Designing a minibinder against a chagasin domain protein

A phenylalanine sits in a loop of the target, with acidic residues and a valine-rich strand nearby. What should a binder offer such a surface? The target is a proteinase inhibitor I42 chagasin domain-containing protein from Methanofollis, and the binder is a helical miniprotein of 74 residues.

Target sequence: MKAWICLFLMAAAITAGCTGAPESVTVGVEENGTEVAVALGGQVTIRLPEDPSTGDEWQTDLSDGLVVVDERRTPGWREWTVEAFEPGTHRFSAYLTGRFDPPSSAEEWYTISLRFVG

Starting binder: SEERERRIREGLEEFLRIVEELKNPEVLREVTYRELRAIAIYYYAILPGNERAARIYRRKMKFLYQEKLRLSRQ

That phenylalanine is target F85, and the starting binder faces it with helices 3 and 4. Every structure here is computed, and every verdict on binding is predicted from a modeled interface, not measured. Each round mutates the best design so far, and residues belong to the binder unless marked as the target's.

1. A38 grazes target A12, Y44 rests on target E86 and P87, and Y65 covers target V67, V69 and F85 while hydrogen bonding to target E83. What follows from A38->Y and Y44->F in helix 3, with Y65->V in helix 4? Result: The combination is predicted to weaken binding, and the starting design stays. The variant cannot be placed reliably on the target. Valine may be too short to replace Y65, but any of the three mutations could contribute.

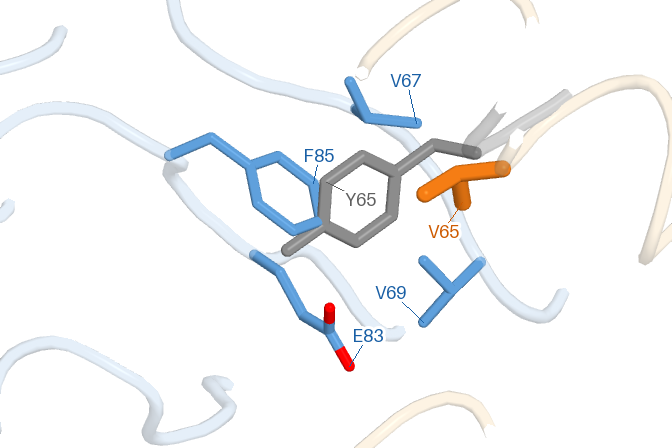
Y65->V beside target V67, V69, E83 and F85, with the old side chain gray, the new one orange and target residues blue. Dashes in these pictures mark polar contacts in a single prediction; the discussion ignores those that don't recur across predictions.

2. In helix 3, I41 leans against target L40. What does I41->Y do here? Result: It is expected to enhance affinity greatly, and it is carried forward. The tyrosine touches target I14, L40 and F85 and hydrogen bonds to the backbone of target G41 and A84. The likely advantage is that its ring extends the nonpolar contact while its hydroxyl can reach polar backbone groups.

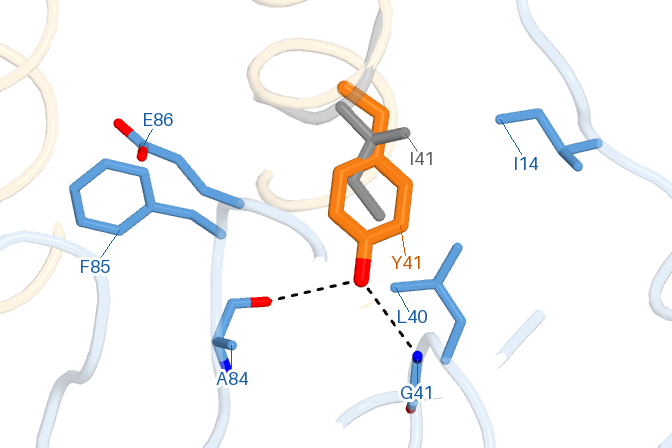
I41->Y among target I14, L40, G41, A84 and F85.

3. E21 in helix 1 lies against target K2, W4 and I5, while R73 at the end of helix 4 hydrogen bonds to the backbone of target E71. How do E21->R and R73->Q fare? Result: The pair scores above the best design so far, and both are kept. R21 retains only target W4, and Q73 just brushes target E71. V31 also leaves target M1, and I39 leaves target L9. These thinner contacts do not explain the gain.

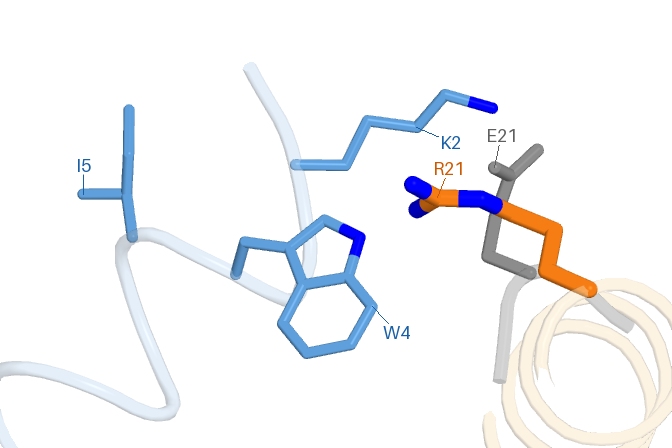
E21->R near target K2, W4 and I5.

4. I18 in helix 1 skims target W4, whereas L47 in a loop and A54 in helix 4 have no lasting partner on the target. What about I18->L, L47->I and A54->L? Result: This design is predicted to bind more tightly and becomes the best so far. L18 settles against target W4, I47 stays clear, and L54 lightly touches target E86. R58 also gains a salt bridge to target D64. Closer packing and the added charge pair may both help, though no single mutation can take the credit.

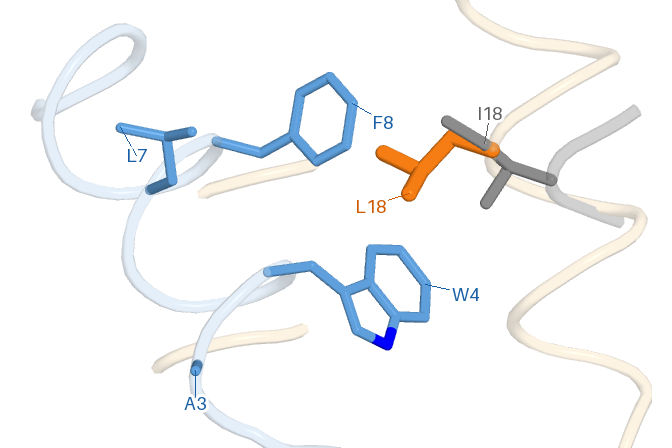
I18->L beside target A3, W4, L7 and F8.

5. E35 in helix 3 contacts target L9. Y57 in helix 4 lies on target F85 and E86 and hydrogen bonds to the backbone of that phenylalanine. What happens with E35->I and Y57->R? Result: They are expected to reduce affinity sharply and are dropped. No dependable bound arrangement emerges. A flexible, charged arginine may be a poor substitute for the ring at 57, although the effect of E35->I cannot be separated out.

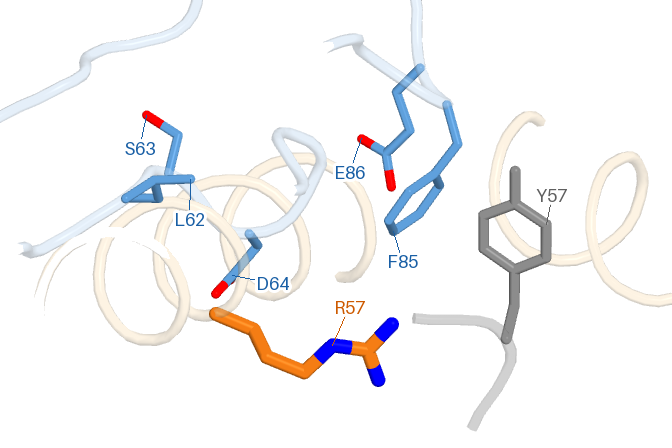
Y57->R, overlaid on the earlier design's pose, near target D64, F85 and E86.

6. In helix 4, R58 lies against target F85 and forms salt bridges with target D64 and E86, while L69 touches target V68. How does the interface respond to R58->I and L69->V? Result: The variant scores far below the best design so far, which stands. Its position on the target is uncertain. Isoleucine cannot pair with the two acids, a plausible cost, and the shorter side chain at 69 may add another.

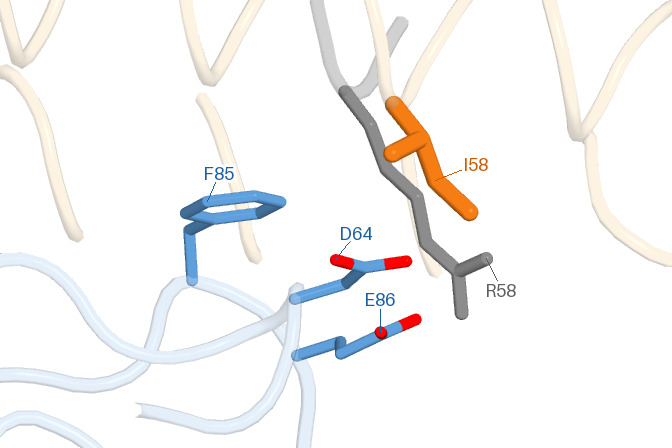
R58->I with target D64, F85 and E86.

7. On the same helix, M61 meets target F85 and L69 meets target V68. What should we expect of M61->Y with L69->E? Result: The pair is predicted to be very harmful, and neither is kept. There is no trustworthy complex to inspect. A rigid ring might crowd target F85, and glutamate would bring negative charge close to target D70 and E71.

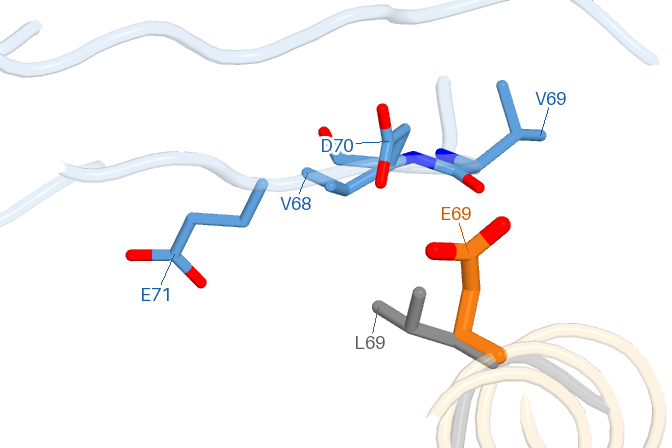
L69->E, overlaid on the earlier design's pose, beside target V68, V69, D70 and E71.

8. Y42 in helix 3 touches target A12, while R34 in that helix and S72 in helix 4 make no consistent target contact. Where do R34->E, Y42->R and S72->L lead? Result: Together they are predicted to strengthen binding, and all three go forward. None of the new side chains holds on to the target, so direct contacts leave the improvement unexplained.

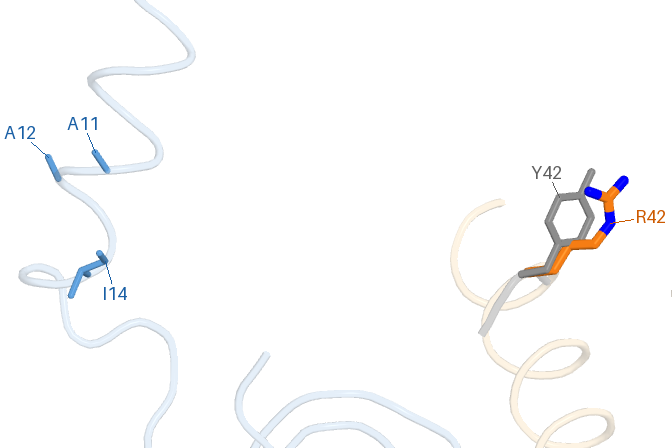
Y42->R near target A11, A12 and I14.

9. Y33 in helix 3 sits against target V69 and hydrogen bonds to its backbone. What is the effect of Y33->I alone? Result: The design is predicted to bind much more weakly, so tyrosine stays. Isoleucine has no stable contact with the target. R37 loses its hydrogen bond to target G41 and its packing against target E83, and K62 loses its salt bridge to target D64. New contacts with target K2, F8 and L9 do not compensate. The tyrosine probably anchors the binder to the strand and helps align other residues.

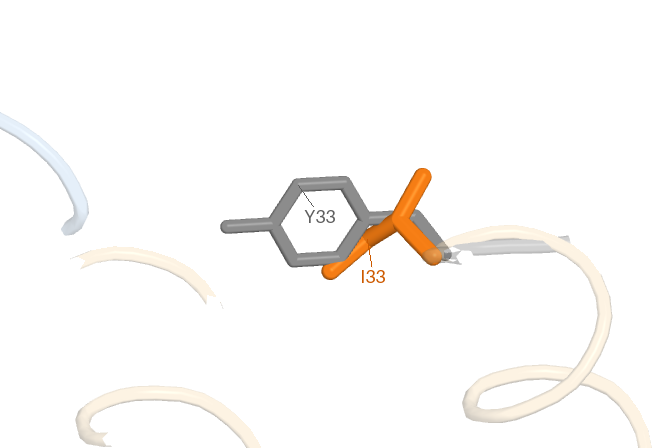
Y33->I, with no target residue close enough to be drawn.

10. Y57 still covers target F85 and E86 and hydrogen bonds to the backbone of target F85. What comes of Y57->N? Result: This mutation is expected to reduce affinity and is set aside. N57 makes no lasting target contact, although E14 picks up target F8. Asparagine can form hydrogen bonds, but it seems to lack the reach and broad surface of tyrosine.

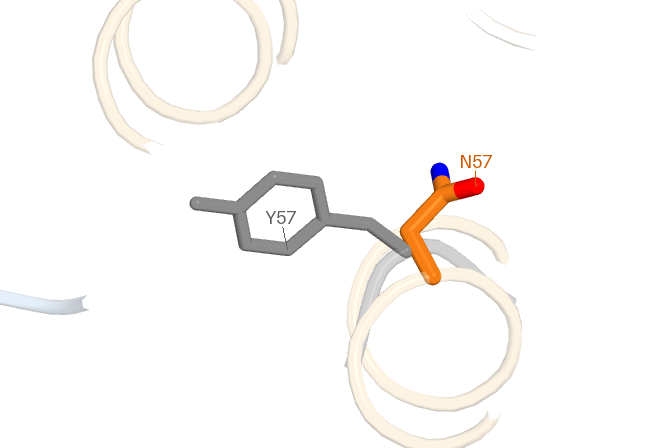
Y57->N, with no target residue within drawing range.

11. A40 in helix 3 and M61 in helix 4 both touch target F85, and Y44 lies over target E86 and P87. How does this loop receive A40->F, Y44->H and M61->F? Result: The trio is predicted to weaken binding greatly and is discarded. The variant has no reliable placement. Two new rings may overfill the space around target F85, though the histidine could also be responsible.

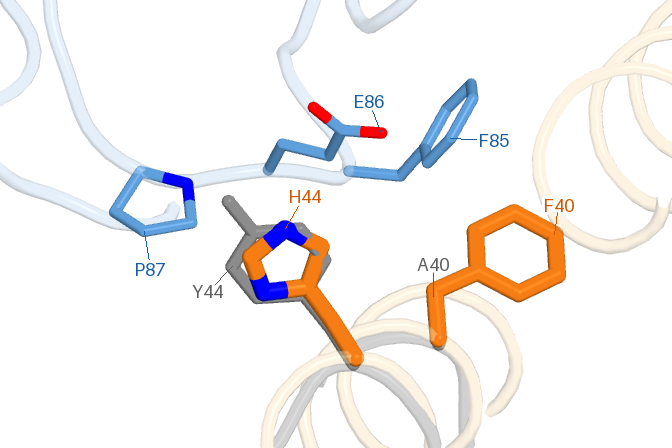
Y44->H and A40->F, overlaid on the earlier design's pose, beside target F85, E86 and P87.

12. R58 pairs with target D64 and E86, and K62, one turn along helix 4, also pairs with target D64. Both touch target F85. What do R58->F and K62->R bring? Result: They score far below the best design so far and are not retained. F58 touches target F85 and E86, and R62 hydrogen bonds to the backbone of target S63 and L66, but their salt bridges are gone. Y57 also leaves target E86, and Y65 leaves target E83. As in round 6, lost charge pairing is a likely cause.

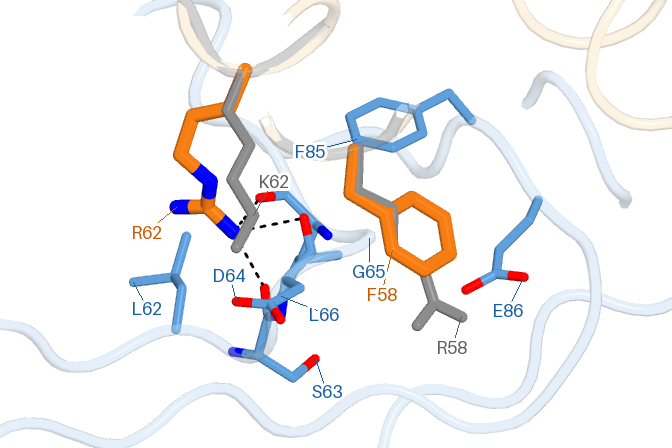
R58->F and K62->R among target S63, D64, L66, F85 and E86.

13. Y44 contacts target E86 and P87, Y65 spans target V67, V69 and F85 with a hydrogen bond to target E83, and Q73 grazes target D70 and E71. What about Y44->V, Y65->F and Q73->N? Result: The set is expected to reduce affinity greatly, so the best design so far remains. V44 misses target P87, F65 keeps its nonpolar partners but loses target E83, and N73 disengages. Y33 switches its hydrogen bond from target V69 to E83, while R37 and Y41 lose packing against target G41 and L40, respectively. The missing hydroxyl at 65 and ring at 44 may both unsettle the fit.

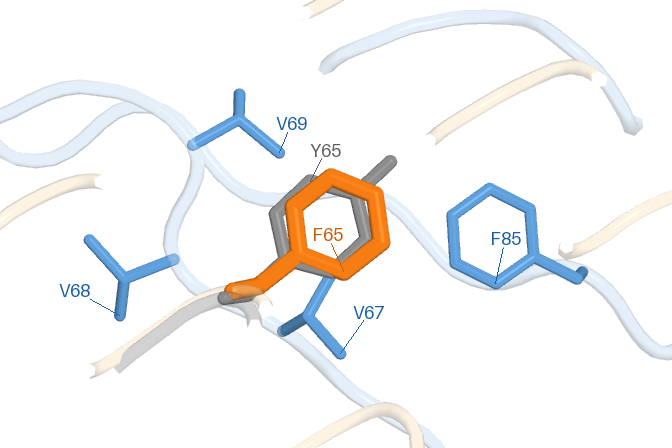
Y65->F beside target V67, V68, V69 and F85.

14. The methyl group of A40 rests on target F85. What happens when A40->S adds a hydroxyl? Result: It is predicted to be harmful, and alanine stays. Serine keeps the contact and even adds a hydrogen bond to the backbone of target F85. Perhaps that bond does not repay the cost of stripping water from a hydroxyl beside a nonpolar ring.

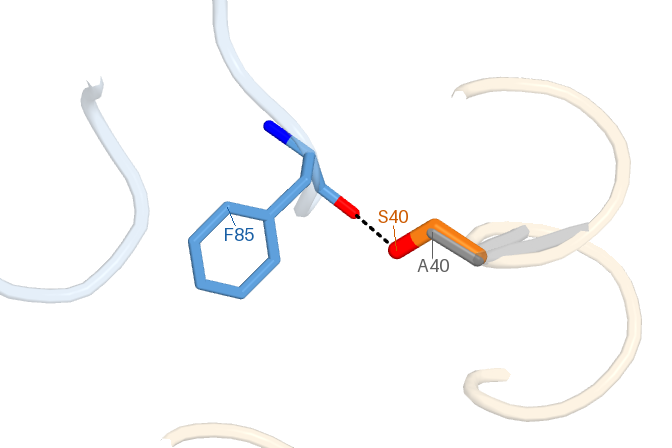
A40->S next to target F85.

15. Y33 holds target V69 through packing and a backbone hydrogen bond, Y44 covers target E86 and P87, and L69 touches target V68. How do Y33->I, Y44->W and L69->D fare together? Result: The variant is predicted to bind far more weakly and is dropped. Its bound position is unresolved. Round 9 suggests that Y33->I could suffice, so we learn little about the other two mutations.

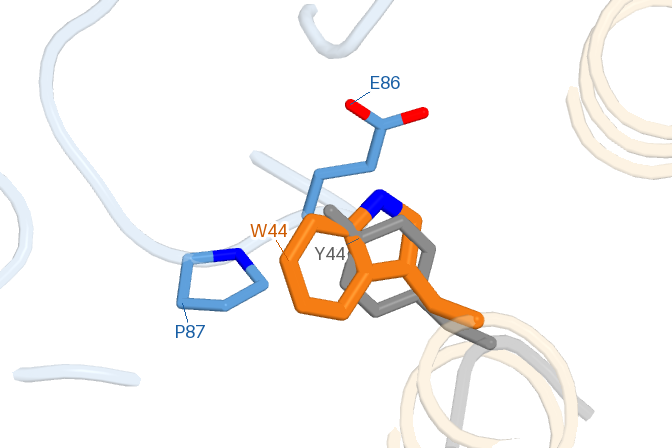
Y44->W with target E86 and P87.

16. Y41 now contacts target L40, F85 and E86 and hydrogen bonds to the backbone of target A84. A53 and L72 in helix 4 have no regular target partner. What follows from Y41->L, A53->V and L72->A? Result: This version scores below the best design so far and is left behind. L41 touches only target E86, while V53 and A72 remain unengaged. Together with round 2, this suggests that an aliphatic side chain at 41 cannot match tyrosine's packing and hydrogen bonding.

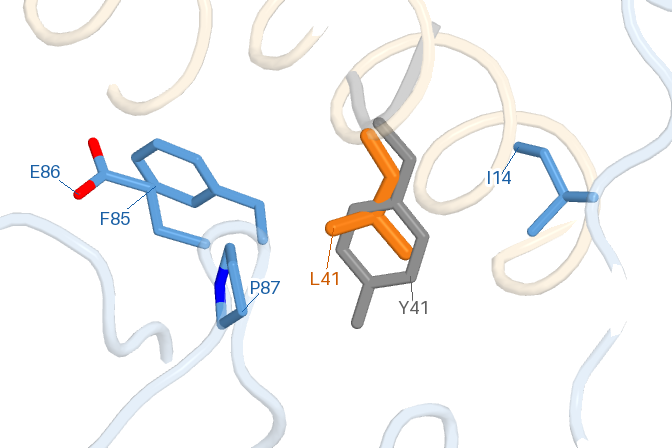
Y41->L near target I14, F85, E86 and P87.

17. Y44 lies on target E86 and P87, and L54 only brushes target E86. What do Y44->F and L54->F do? Result: The pair is predicted to be harmless, scoring about level with the best design so far, which is retained. F44 keeps both partners and F54 settles against target E86, but Y57 loses its backbone hydrogen bond to target F85. The hydroxyl at 44 appears dispensable, though gains and losses could be cancelling.

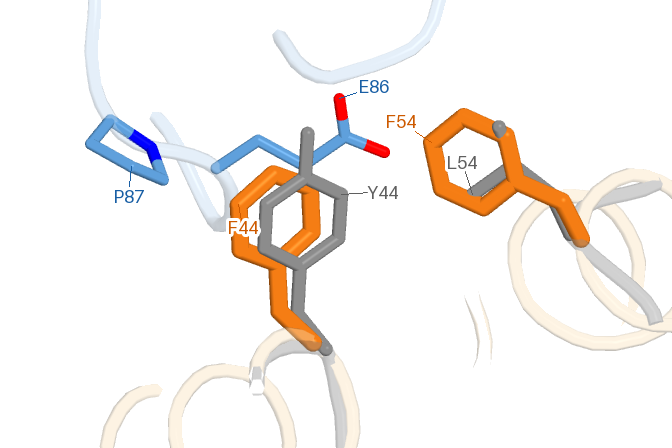
Y44->F and L54->F beside target E86 and P87.

The best design overall comes from round 8. It carries I18->L, E21->R, R34->E, I41->Y, Y42->R, L47->I, A54->L, S72->L and R73->Q. Its interface is modeled with confidence, and it is predicted to bind far more tightly than the starting design.

Final binder: SEERERRIREGLEEFLRLVERLKNPEVLREVTYEELRAIAYRYYAIIPGNERALRIYRRKMKFLYQEKLRLLQQ

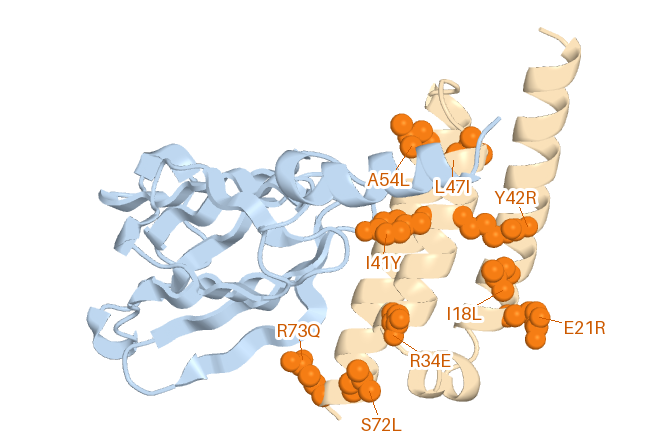
The final complex, with the target pale blue, the binder pale orange and side chains that differ from the start as orange spheres.

What, then, does this target want? The predictions favor surrounding target F85 with A40, Y41, Y57, M61 and Y65, from helices 3 and 4. Single mutations give the clearest support to tyrosines at 33, 41 and 57, each combining packing with a hydrogen bond to the target backbone, and to alanine over serine at 40.

Combined mutations suggest, less firmly, keeping R58 and K62 as positive partners for the acidic patch at target D64 and E86, and Y65 to link the target's valine strand with its E83. They also point to tyrosine or phenylalanine at 44 over target P87, a flexible methionine at 61, and leucine at 69 against target V68. R37 forms a salt bridge with target E83 but is never varied. The predictions favor avoiding shorter replacements for the anchoring tyrosines and a hydroxyl at 40, and probably also bulky rings at 40 or 61, an uncharged residue at 58 and an acid at 69.